# A helical minibinder against a prophage protein

Target, a prophage protein or one domain of it: MAMTLEQVRQVIITRMLSFTGIDQARIQYPNAPSFKVPKDGLWCRLTIAGGSSFISGITDLPCTRRTGSIMIQCFARPHTGEKDITVLSDALLGHFEYFFKDHLQCLQGQSIYAGKVSDFIQYNISIFYSVN

Starting binder: SMMSIMDVINLVQIAGNALLPEEMKEEFNDKHDELQEYIFQNFEKLSEKEIHKMMIDLLMEFLEKKKEFLAQ

## The site

The binder lays two helices across the target's β-strands. On helix 1, M2, M3 and M6 gather around target F128, while N10, Q13, I14 and N17 meet the region of target I112, A114, Q122 and N124. Helix 2 runs from the target's S118 loop, past R45, to T47, A49 and F54.

All structures and binding effects here are computed, and none is measured by experiment. Each step makes one or more replacements in the incumbent, the best binder so far, and is compared with it.

## Helix 2 along target T47 to F54

Step 1 is F40G, which removes a ring lying against target T47, A49 and M71. Predicted affinity is lower, and F40 stays. The variant cannot be placed on the target with confidence, so its contacts are unknown. Glycine probably leaves this patch uncovered and makes the helix less stable.

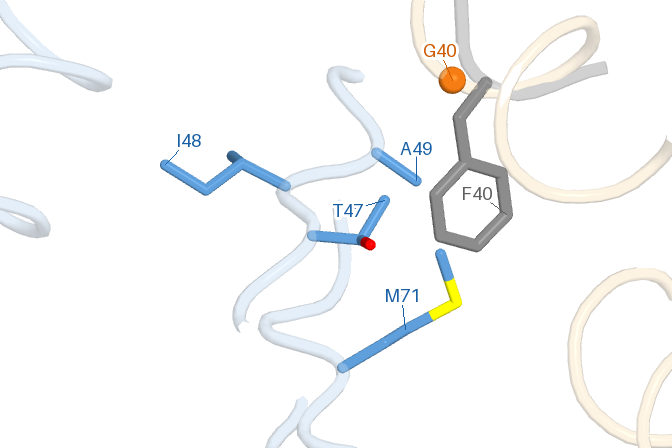
F40G is shown with the old side chain in gray, the new residue in orange, and target T47, I48, A49 and M71 in blue. Here and below, any dashes link polar atoms that lie close in one sampled model; the text counts only contacts that most of the models share.

In step 2, F43H changes a residue resting on target G50 and F54. The variant has lower predicted affinity and is dropped. Histidine stays against G50 and hydrogen-bonds to its backbone but loses F54, and binder M2 loses target F128. The new bond apparently does not repay the lost nonpolar contact.

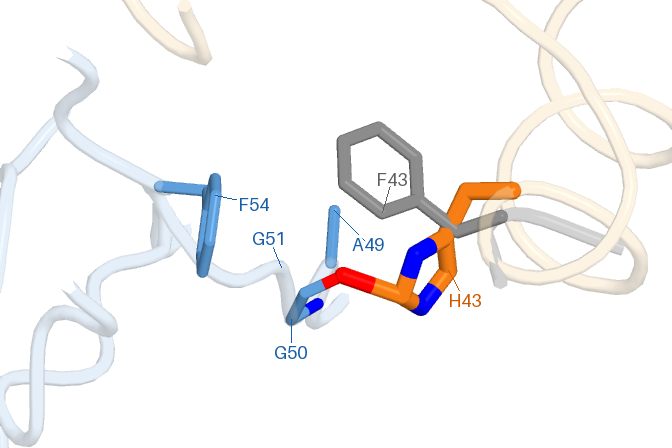
F43H is shown beside target A49, G50, G51 and F54.

Step 3, Q36L, replaces a glutamine that only grazes target T47, M71 and Q73. Predicted affinity is higher, and this design becomes the incumbent. Leucine brushes M71 and Q73, while binder F40 gains contact with target I48. A compact, helix-favoring nonpolar residue may suit the neighborhood of M71 better than an amide does.

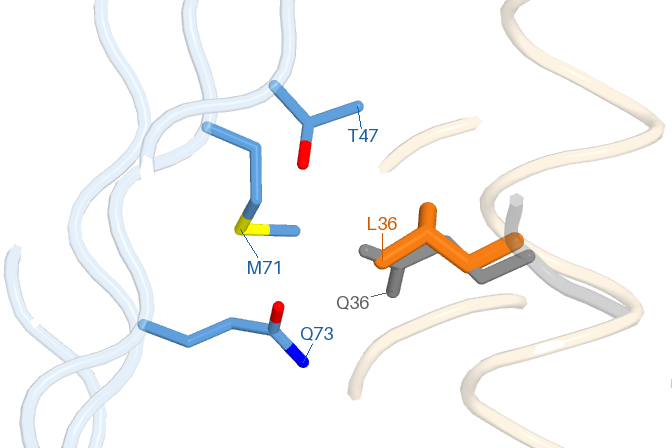
Q36L appears with target T47, M71 and Q73.

## Around target A114 to N124

Step 4 makes K25Q, where the lysine lightly touches target K116 and V117. K25 is kept, as predicted affinity comes out lower. Glutamine skims the same residues and S118, but binder N17 loses target G115, and binder E22 loses its hydrogen bond to the S118 backbone. The cost may come from a shift in how this whole edge sits.

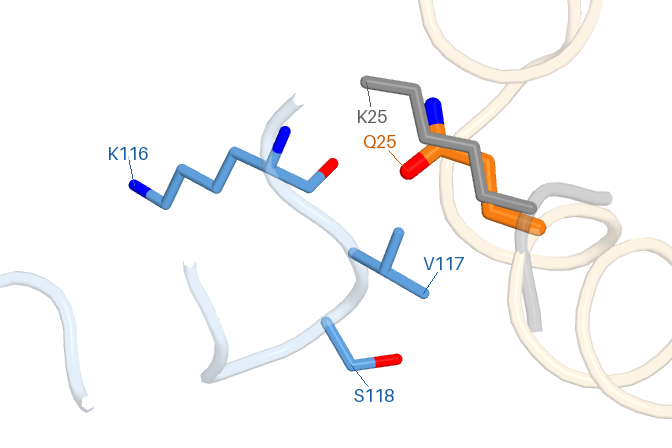
K25Q is drawn near target K116, V117 and S118.

Q13W, in step 5, replaces a glutamine that lies on target A114 and hydrogen-bonds to Q122 and N124. Predicted affinity is far lower, and the incumbent stands. No reliable binding arrangement emerges. Tryptophan is probably too bulky here and cannot reproduce the amide's bonding.

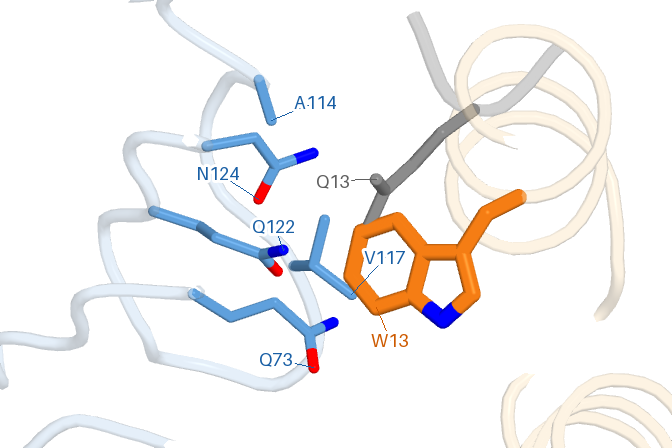
Q13W is shown among target Q73, A114, V117, Q122 and N124.

## Helix 2 over target R45, T47 and M71

Step 6 combines M3L/L36Y. Binder M3 leans on target F128, and L36 just reaches target M71 and Q73. The pair gives far lower predicted affinity and is discarded. L3 keeps F128, and Y36 presses against T47, M71 and Q73 with a hydrogen bond to T47, but binder F40 loses target I48. Tyrosine may crowd its neighbor, though neither replacement is tested alone.

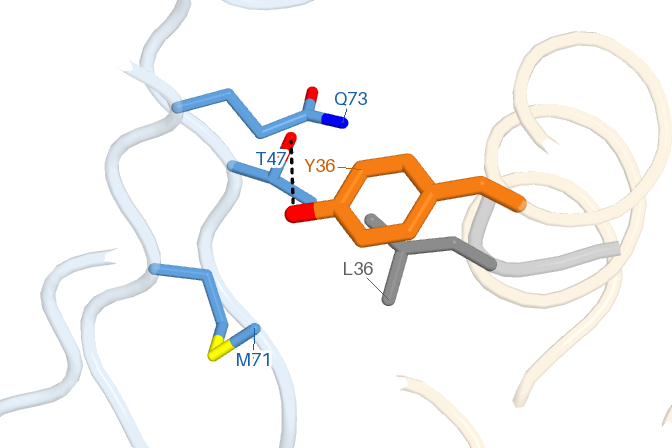
L36Y is shown facing target T47, M71 and Q73.

In step 7, E37D shortens a side chain in marginal contact with target R45 and T47. Predicted affinity is essentially unchanged, so E37 remains. Aspartate forms a salt bridge to R45 as binder D33 loses its own, and binder L36 settles onto target M71. Trading one acidic partner for another probably brings little net gain.

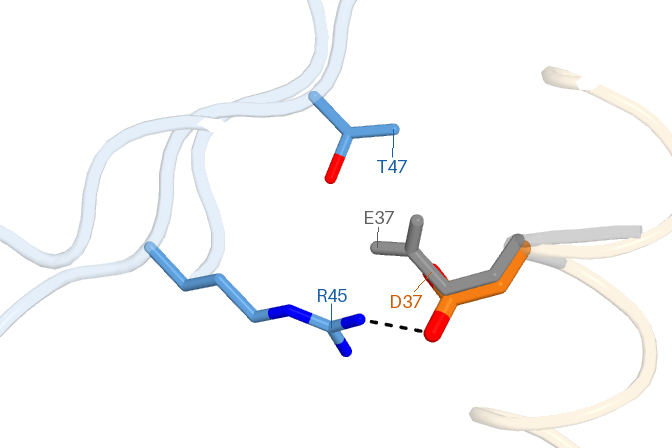
E37D appears next to target R45 and T47.

Step 8, F40Y, adds a hydroxyl to the ring covering target T47, I48, A49 and M71. The result is lower predicted affinity, and tyrosine is not adopted. It touches the same residues, so the contacts do not explain the loss. One possibility is the cost of burying a hydroxyl without a partner.

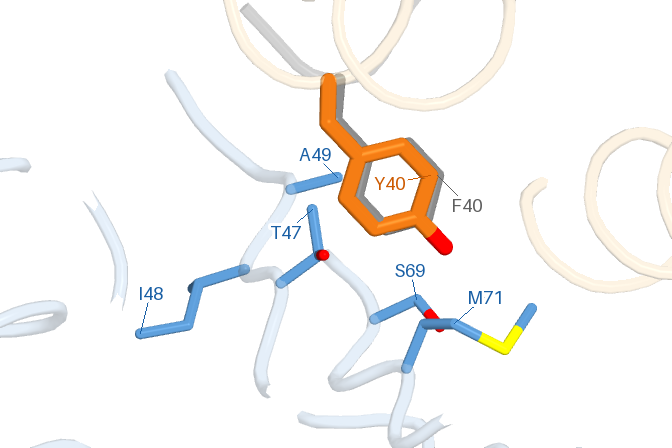
F40Y is drawn against target T47, I48, A49, S69 and M71.

## The start of helix 1 and the target's S118 loop

Step 9 pairs M3E/E22L, changing the methionine on target F128 and the glutamate bonded to the target's S118 backbone. Predicted affinity is lower, and the incumbent holds. E3 still lies on F128 and binder L36 gains contact with target M71, but L22 finds no lasting partner. An exposed leucine may be unfavorable, although this step cannot separate the two effects.

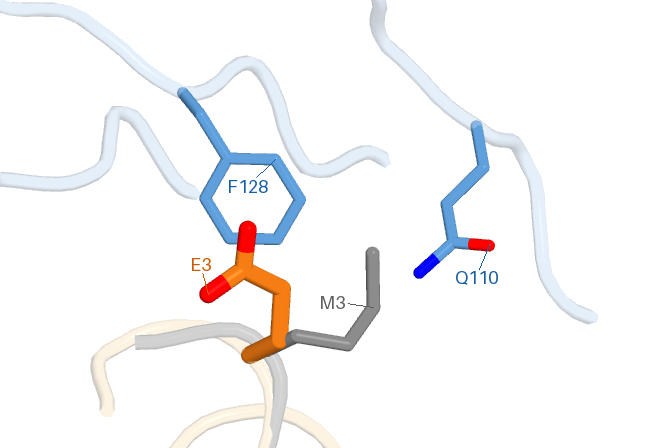
M3E is shown with target Q110 and F128.

Step 10 makes M3E/M6V. Both methionines touch target F128, and M6 also reaches S69 and M71. With higher predicted affinity, the pair joins Q36L in the incumbent. E3 and V6 each contact only F128. Valine may fit more easily than flexible methionine, and glutamate often stabilizes the start of a helix, but the gain cannot be assigned to either alone.

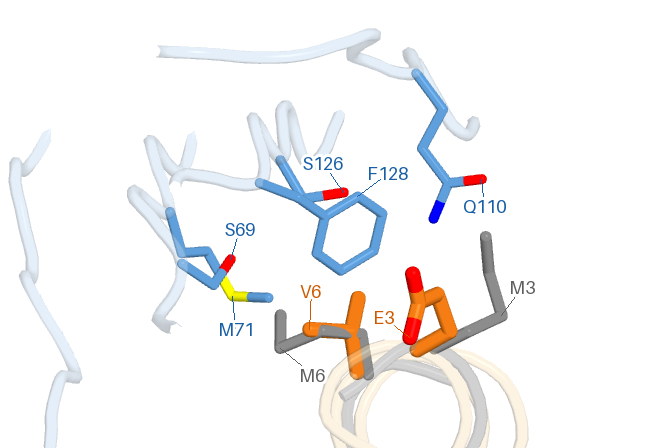
M3E/M6V appears with target S69, M71, Q110, S126 and F128.

E22D, in step 11, shortens the glutamate that hydrogen-bonds to target S118. Predicted affinity stays about level, and E22 is retained. Aspartate makes no persistent contact with the target, which suggests that this hydrogen bond contributes little.

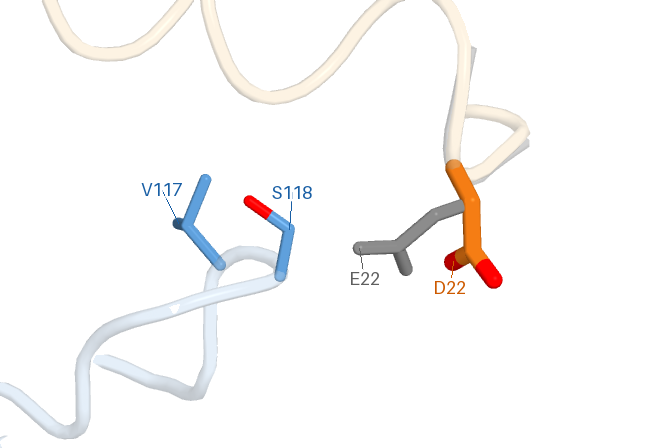
E22D is drawn beside target V117 and S118.

Step 12 is I9V/K45A. Binder I9 grazes target M71, while K45 has no stable contact. There is little change in predicted affinity, and neither replacement is kept. V9 rests on M71 and A45 remains unengaged, so both positions seem to tolerate these smaller residues, at least together.

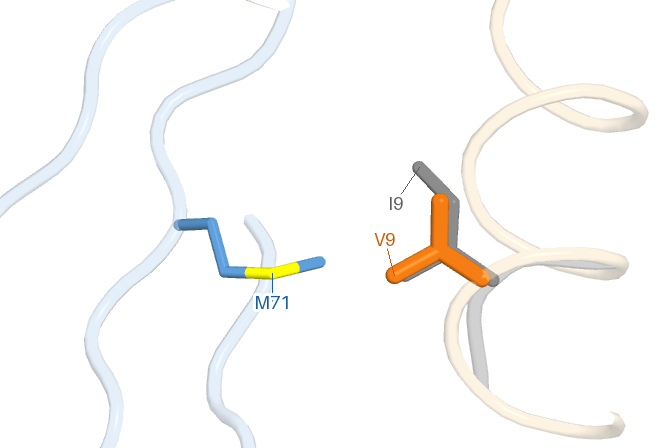
I9V is shown next to target M71.

Step 13 introduces E3M/E22W at the glutamates touching target F128 and S118, respectively. Predicted affinity is lower, so both glutamates stay. M3 keeps the F128 contact, while W22 has no steady hold on the target. Since aspartate loses the S118 bond without penalty, an exposed hydrophobic group at binder position 22 is a likelier cause than that loss. As in step 9, position 3 may also contribute.

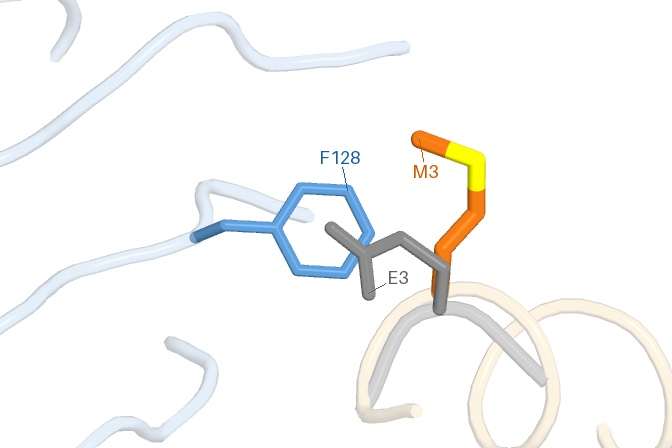
E3M appears against target F128.

## Both helices across the strands

In step 14, Q13F puts a phenyl ring in place of the amide that sits on target A114 and bonds to Q122 and N124. Far lower predicted affinity leaves Q13 in place. As with tryptophan, the binder's placement is uncertain. Both results suggest a need for a slim side chain that can donate and accept hydrogen bonds.

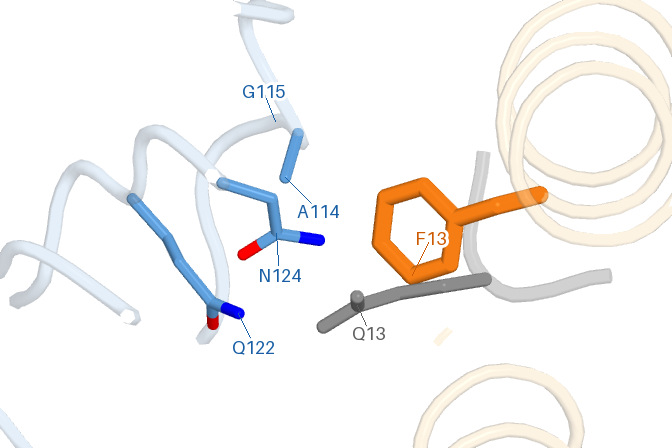
Q13F is shown among target A114, G115, Q122 and N124.

Step 15, F40V, replaces the ring spanning target T47, I48, A49 and M71. Predicted affinity is higher, and V40 enters the incumbent. Valine touches only T47 and A49. Taken with glycine and tyrosine, both tried on earlier incumbents, this suggests that the patch needs some nonpolar cover but accommodates a small side chain better than a ring.

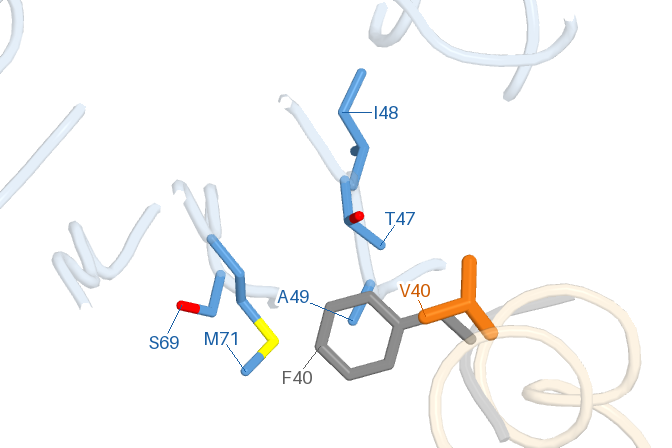
F40V is drawn over target T47, I48, A49, S69 and M71.

Step 16 makes F43E, where phenylalanine now lies against target A49 and G50. Predicted affinity is about the same, and F43 stays. Glutamate contacts G50 and F54 and hydrogen-bonds to the G50 backbone, while binder M2 and I51 also gain F54. Histidine makes that backbone bond without reaching F54, so the F54 contacts may be what offsets the missing ring here.

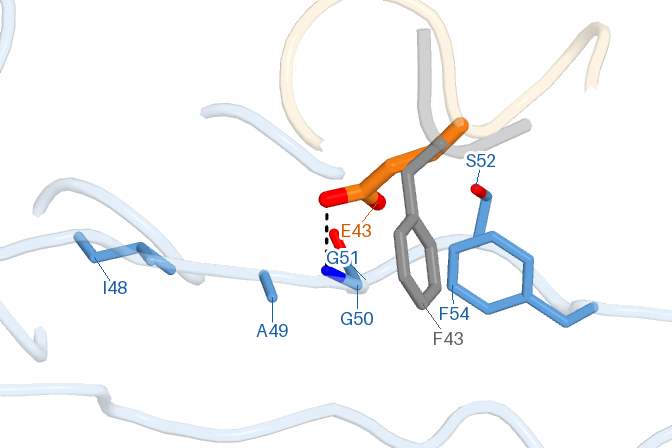
F43E appears with target I48, A49, G50, G51, S52 and F54.

Step 17 combines M2I/V6Q. Binder M2 covers target A49, G68, S69 and F128, and V6 touches F128. Predicted affinity is far lower, and the pair is set aside. I2 loses A49, Q6 contacts S69, S126 and F128 with a hydrogen bond to S69, and binder E22 loses its bond to target S118. Branching at position 2 or a buried amide at 6 could be responsible.

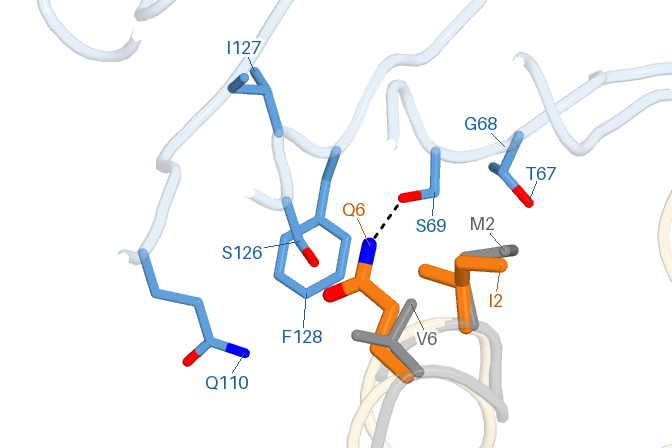
M2I/V6Q is shown near target G68, S69, S126 and F128.

## The interface as a whole

The best design is the incumbent from step 15. It carries M3E/M6V/Q36L/F40V, with a confidently modelled interface and far higher predicted affinity than the starting binder.

Final binder: SMESIVDVINLVQIAGNALLPEEMKEEFNDKHDELLEYIVQNFEKLSEKEIHKMMIDLLMEFLEKKKEFLAQ

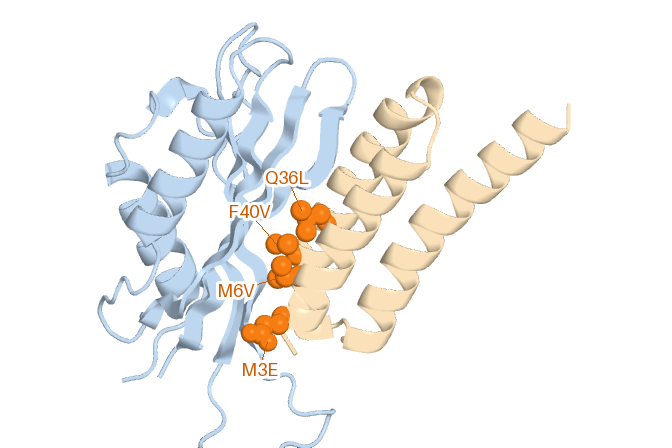
The final complex shows the target in pale blue and the binder in pale orange, with side chains that differ from the start as orange spheres.

The predictions favor glutamine at binder position 13, bonded to target Q122 and N124, and modest nonpolar side chains on helix 2: leucine at 36 by target M71 and valine at 40 over T47 and A49. Around target F128, they favor binder M2, E3 and V6 as a set. Position 43 accepts phenylalanine or glutamate, and position 22 either acidic residue. Binder N10, I14, N17, N29, D33 and E44 also contact the target in the model, including the salt bridge from D33 to target R45, but none is varied.

The predictions disfavor aromatic residues at 13, glycine or tyrosine at 40, histidine at 43 and glutamine at 25. Paired replacements argue, less directly, against tyrosine at 36, hydrophobic residues at 22 and M2I/V6Q. On these strands, side chains that fit are expected to do more for affinity than extra bulk or added hydrogen bonds.